A bacterial metal-dependent hydrolase offers a binder a surface of loops and helices where charged side chains, leucines and exposed backbone lie side by side. The chemical problem is to cover the nonpolar patches while finding partners for the polar groups that lose their water. All structures and binding effects here are computed, and none of these nanobodies has been made or assayed.

Target: MTAWRDKDEFKARVLEWADKLGVKAHSLSVRPMRRKWASCSTAGNLSFNSELLDLNRELGDYVIVHELLHFHAPNHGKLWKSLMRAHLGDYEVQADRLPVLGESTTPGQPPPKKHPNRSAS

Starting nanobody, numbered sequentially along the chain: EVQLVESGGGLVQPGGSLRLSCAASGFFVDVYIMSWVRQAPGKGLEWIGRIYQDGTTNYNPSLKSLVTISRDNSKNTLYLQMNSLRAEDTATYYCARTRNTDGRLTYWGQGTTVTVSS

Computed backbone of the complex, before any changes:
Amino acid sequence: MTAWRDKDEFKARVLEWADKLGVKAHSLSVRPMRRKWASCSTAGNLSFNSELLDLNRELGDYVIVHELLHFHAPNHGKLWKSLMRAHLGDYEVQADRLPVLGESTTPGQPPPKKHPNRSAS
Amino acid sequence: EVQLVESGGGLVQPGGSLRLSCAASGFFVDVYIMSWVRQAPGKGLEWIGRIYQDGTTNYNPSLKSLVTISRDNSKNTLYLQMNSLRAEDTATYYCARTRNTDGRLTYWGQGTTVTVSS
Repeated sequence: MTAWRDKDEFKARVLEWADKLGVKAHSLSVRPMRRKWASCSTAGNLSFNSELLDLNRELGDYVIVHELLHFHAPNHGKLWKSLMRAHLGDYEVQADRLPVLGESTTPGQPPPKKHPNRSAS
Repeated sequence: EVQLVESGGGLVQPGGSLRLSCAASGFFVDVYIMSWVRQAPGKGLEWIGRIYQDGTTNYNPSLKSLVTISRDNSKNTLYLQMNSLRAEDTATYYCARTRNTDGRLTYWGQGTTVTVSS
């Protein structure tokens, strides 16, 4: 299975990538965000959108490495692109598959029940 | 916009088979965990199973021998194959996007109705 289990697993993956890339963030959070998949303050405070937990692992890794490499390459120039390809290969495929944030849908008639517990196994 | 449209329901005789489809738009079906659930008349929701991003599946143990979930990523479509149908399989069948961490259904289709009757 390629699903993220929880915030702690995602944070552990961020730290694993940070070690590989020689990056040390000041802080790390996984929280709801409205218009961004991730952000990093000038002080090095990393935030990742908790909606990433619903995506596949490849998209999660794409967003993680995308943000972490800005510690080495602050823009999307040749250095950043070279580092992205070195670590993720054809990363541009993932960029095209990343969902658009803030997209609202009007659901059809919702089912009468929205219970979370039937997925445990 | 995100849309899920189930189809393929209808009247089928006991012992028969049926394949339901769920066409998705606005997102790629292999990016999320996707689930099939059903609701029989006057009953609560019953989880049928789910398909993970890597294509592996997990089923309700009581239905495991009767159902198969599959996916065609090129058509952005999920399928539910049901075999050896019985009257108690009469229900509205839904596909849904599923939150990875707790299994909550975050978006639902309109459903397609299956009636098993002679």

The first candidate carries V31F in CDR1, where valine rests on target L55 and L59 and shares a backbone hydrogen bond with N56. The predicted effect is strongly negative. No reliable pose emerges, possibly because the ring is too large for the space beside the leucines.

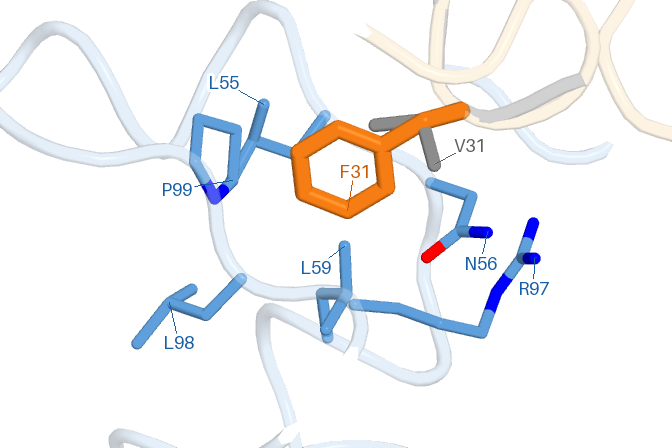
V31F overlaid on the earlier pose, with the old side chain gray, the new one orange and target residues, including L55, N56 and L59, blue. Dashes in these pictures mark polar contacts in a single prediction; a bond that most other predictions lack is treated as absent in the text.

N100Y replaces a CDR3 asparagine that touches target A3 and hydrogen-bonds with L53 and D54. Predicted affinity is much lower. The binder cannot be placed with confidence; tyrosine probably cannot reproduce the small amide's bond to the target backbone.

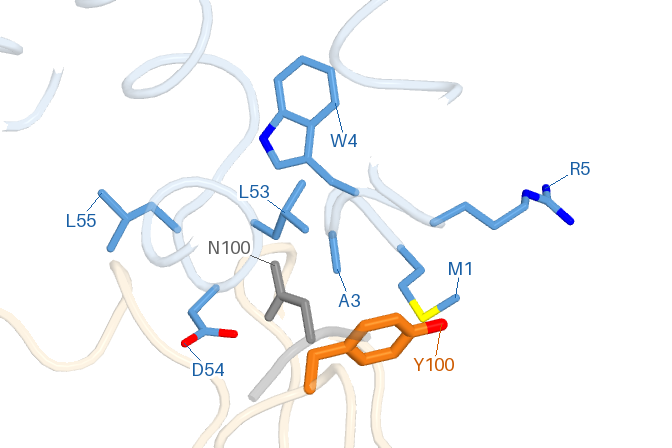
N100Y beside target A3, W4, L53 and D54.

In CDR2, D54Y changes an aspartate that contacts target M1 and T2, bonding to the M1 backbone. The mutation is predicted to improve binding and enters the parent sequence, the best design so far. Tyrosine lies against target M1 and E58 and hydrogen-bonds to E58 and the R57 backbone, although binder Y52 leaves M1. Longer reach and the removal of a negative charge near a glutamate may both help.

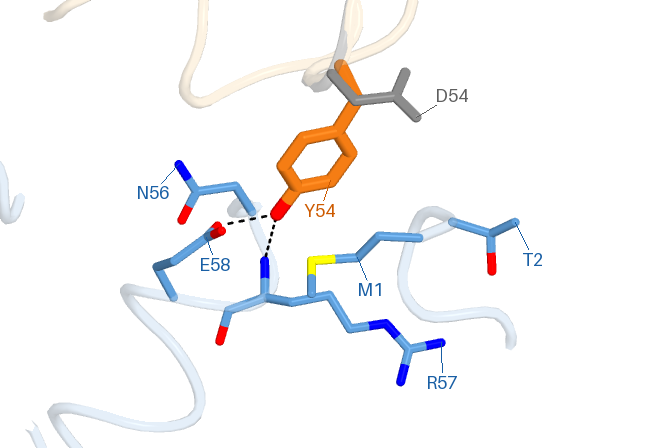
D54Y beside target M1, T2, R57 and E58.

T98V+T101L replaces two CDR3 threonines, the first without a steady partner, the second touching target L53. Predicted binding is improved, and both mutations are kept. V98 still has no steady contact, while L101 spans target D6 and L53. Binder N100 gains a bond to the target W4 backbone, though it and R99 lose some packing. Leucine's larger nonpolar surface may contribute, but the two effects cannot be separated.

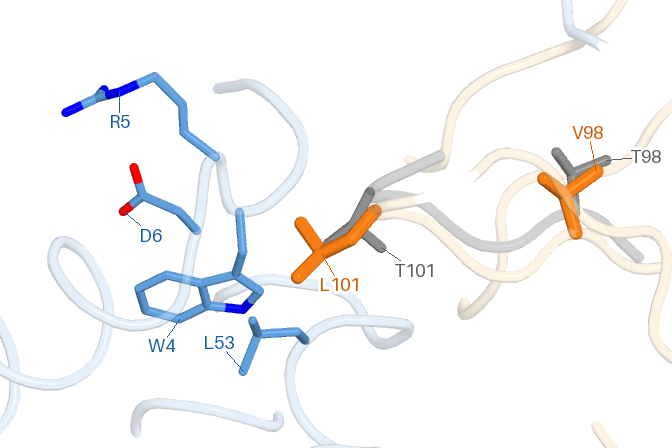
T98V+T101L with target W4, R5, D6 and L53.

Y54L removes the binder tyrosine that touches target M1 and T2 and bonds to R57 and E58. Predicted affinity is lower, so tyrosine stays. Leucine reaches only M1, and binder Q53 loses a bond to the target L55 backbone, suggesting that nonpolar bulk alone is insufficient.

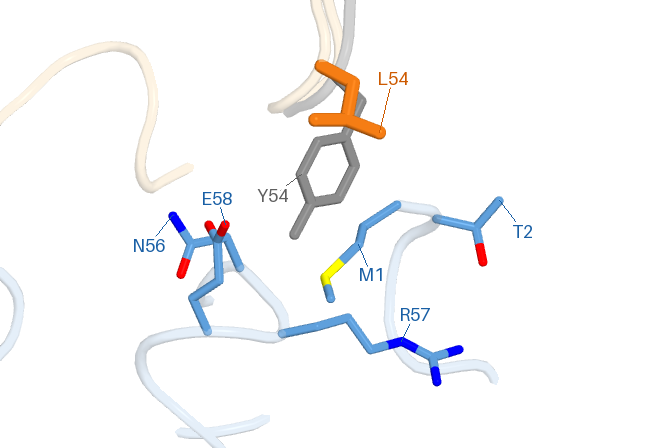
Y54L beside target M1, R57 and E58.

R99S+N100F alters an arginine that grazes target D54 and the asparagine bonded to the target W4 and L53 backbone. The pair is predicted to impair binding severely. S99 still grazes D54, and F100 lies against target T2, W4 and R5, but the asparagine's side-chain bonds are gone. Packing may be a poor substitute for them, though either mutation could be responsible.

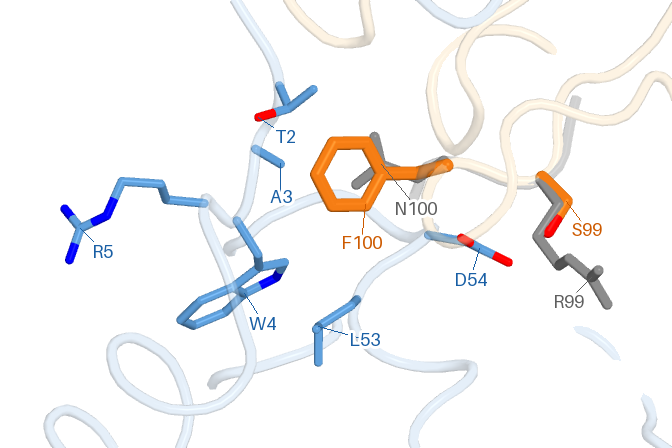
R99S+N100F with target T2, W4, R5, L53 and D54.

T56S trims a methyl group from a CDR2 residue with no lasting target contact. The predicted effect is positive, and serine joins the parent sequence. It has no steady partner either, and although binder Y107 now meets target S104, the contacts do not explain the gain.

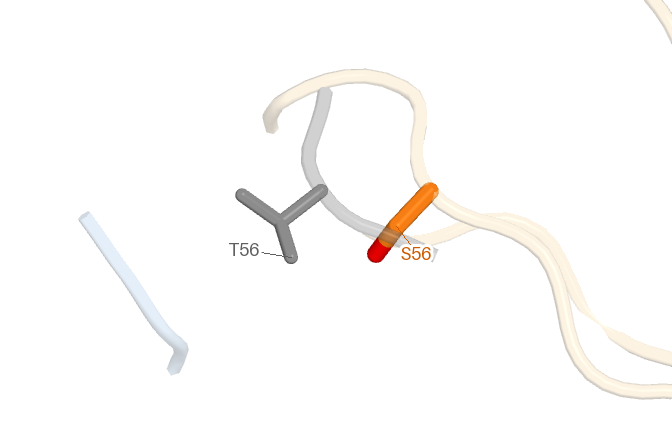
T56S, with no target residue near enough to be drawn.

V31W+N58W changes the valine on target L55 and L59 along with a CDR2 asparagine that has no regular partner. Predicted binding is sharply reduced. There is no dependable pose; crowding at binder position 31 is plausible, but this pair does not isolate it.

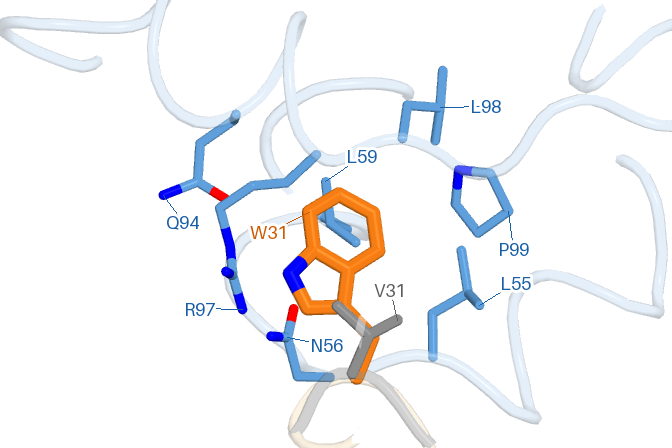
V31W overlaid on the earlier pose, near target L55, N56 and L59.

Y32I replaces a CDR1 ring that lies against target D54, L55 and P99. Predicted affinity is far lower. No convincing complex forms, perhaps because a short, branched side chain cannot span the same surface.

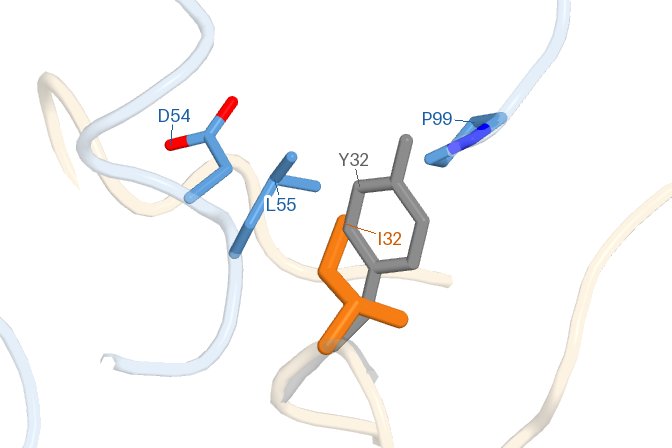
Y32I overlaid on the earlier pose, near target D54, L55 and P99.

Y107S removes the CDR3 ring touching target S104. Predicted binding is essentially unchanged, and the parent sequence keeps tyrosine. Serine finds no steady partner, while binder V2 picks up target E103. The ring appears dispensable.

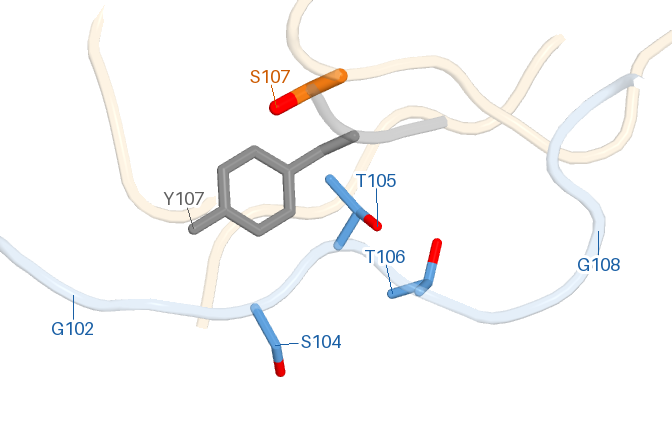
Y107S near target S104, T105 and T106.

N100Q adds a methylene to the amide side chain bonded to the target W4 and L53 backbone. The predicted effect is strongly negative. Glutamine bonds to W4 and R5 instead, and the pose shifts, separating binder Y54 from target M1 and binder L101 from target D6. The amide's reach seems to matter as well as its chemistry.

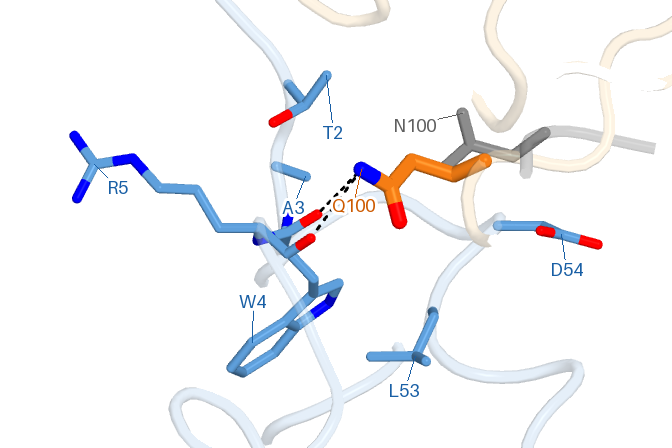
N100Q beside target W4, R5, L53 and D54.

Q53T+Y107S changes a CDR2 glutamine that bonds to the target D54 and L55 backbone and touches N56, plus the tyrosine on target S104. Predicted binding is greatly reduced. In a shifted pose, T53 keeps only the N56 contact and S107 brushes S104. Since Y107S alone is neutral, the likely cause is threonine's failure to reach the backbone.

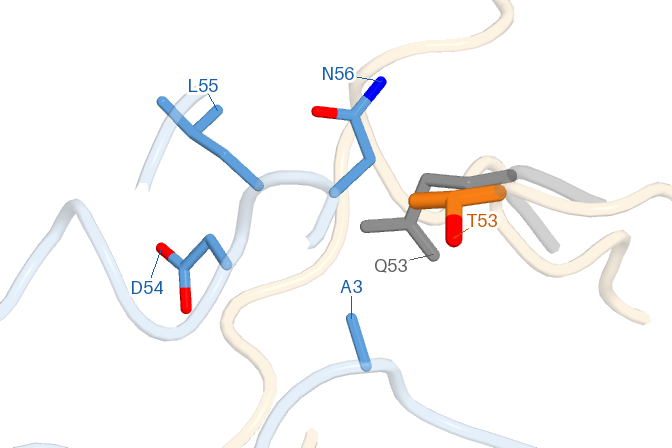
Q53T beside target D54, L55 and N56.

Y32R+L105Y replaces the ring on target D54, L55 and P99 and a CDR3 leucine on target P111. This candidate is predicted to impair binding heavily. Its placement is uncertain. Loss of the ring would fit the Y32I result, but L105Y may share the blame.

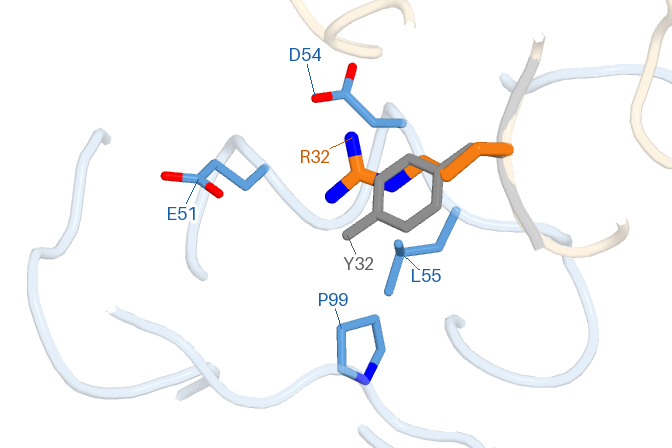
Y32R overlaid on the earlier pose, near target E51, D54, L55 and P99.

Y54H+Y107S exchanges the tyrosine bonded to target R57 and E58 and the one touching target S104. Predicted affinity is lower. H54 holds no steady contact, and S107 only skims target T105. Given the neutral Y107S result, histidine is probably responsible, being too short to stand in for the phenol.

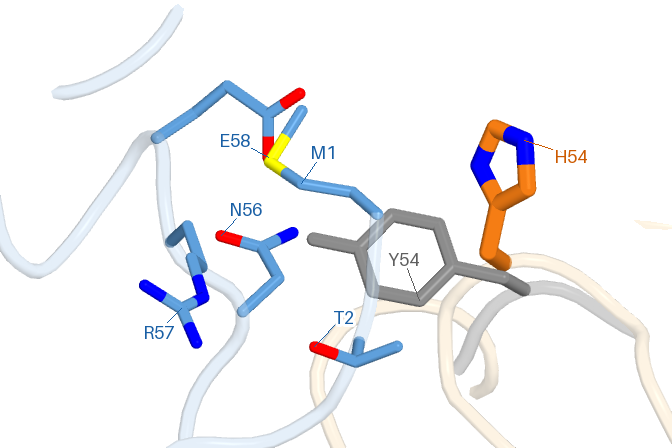
Y54H near target M1, R57 and E58.

V98H alters a CDR3 valine in marginal contact with target D54. The predicted effect is negative and large. No trustworthy pose results, and so slight a contact does not explain why; a larger, polar ring might disturb the loop's own shape.

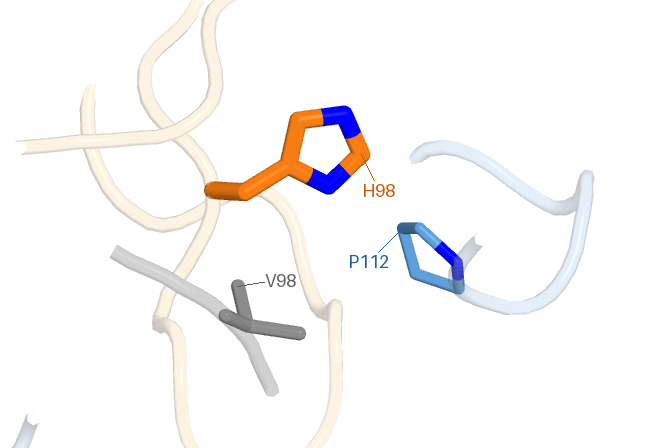
V98H with target P112.

D30G+N100R replaces the CDR1 aspartate salt-bridged to target R97 and the asparagine bonded to target W4 and L53. Predicted binding is much reduced. The pose moves, the salt bridge disappears, and R100 keeps the bond to W4 but merely touches L53. Either loss could account for the result.

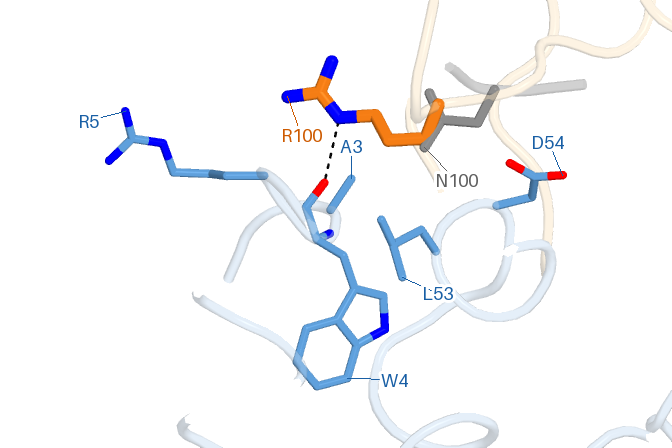
N100R beside target W4, R5, L53 and D54.

N100H puts an imidazole in place of that same amide bridging target W4 and L53. Predicted affinity is far lower. Histidine packs broadly and bonds to the target W4 and R5 backbone, but the L53 bond is lost and the pose shifts. As with glutamine, new contacts apparently cannot make up for altered geometry.

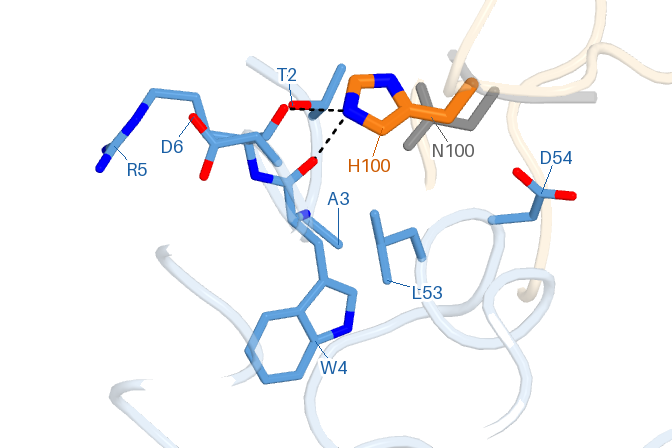
N100H beside target T2, W4, R5, L53 and D54.

V31W, now alone, replaces the valine seated on target L55 and L59. It is predicted to impair binding severely. As with phenylalanine, no reliable pose is found, which suggests that this site has no room for an aromatic ring.

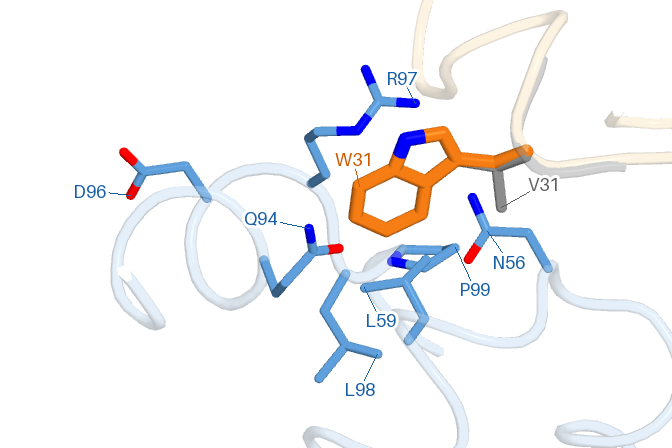
V31W overlaid on the earlier pose, near target N56, L59 and R97.

The best design is D54Y+T56S+T98V+T101L. Its predicted affinity is much higher than that of the starting nanobody, and its interface is modelled with confidence.

Final sequence: EVQLVESGGGLVQPGGSLRLSCAASGFFVDVYIMSWVRQAPGKGLEWIGRIYQYGSTNYNPSLKSLVTISRDNSKNTLYLQMNSLRAEDTATYYCARVRNLDGRLTYWGQGTTVTVSS

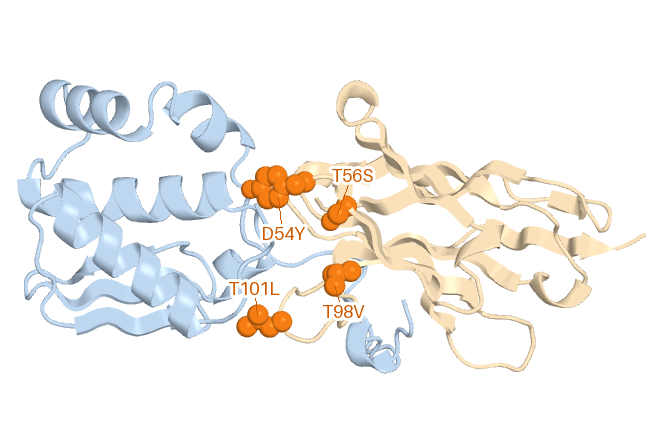
The final complex, with the target pale blue, the binder pale orange and the side chains that differ from the start as orange spheres.

The predictions favor a binder whose polar side chains are just long enough to meet the target's backbone. Binder N100 bridges target W4 and L53, binder Q53 reaches target D54 and L55, and binder Y54 bonds to the target R57 backbone and to E58. In CDR1 they favor a compact valine at 31 against the target's leucines and a tyrosine at 32. The salt bridge from binder D30 to target R97 seems worth keeping, although it is never removed alone.

Nonpolar V98 and L101 are favored as a pair, serine at 56 helps for unclear reasons, and position 107 tolerates serine. The changes to avoid in the binder, by these predictions, are aromatic bulk at 31, loss of the ring at 32, shorter side chains at 53 or 54, histidine at 98, and larger replacements for asparagine at 100, even those that add contacts.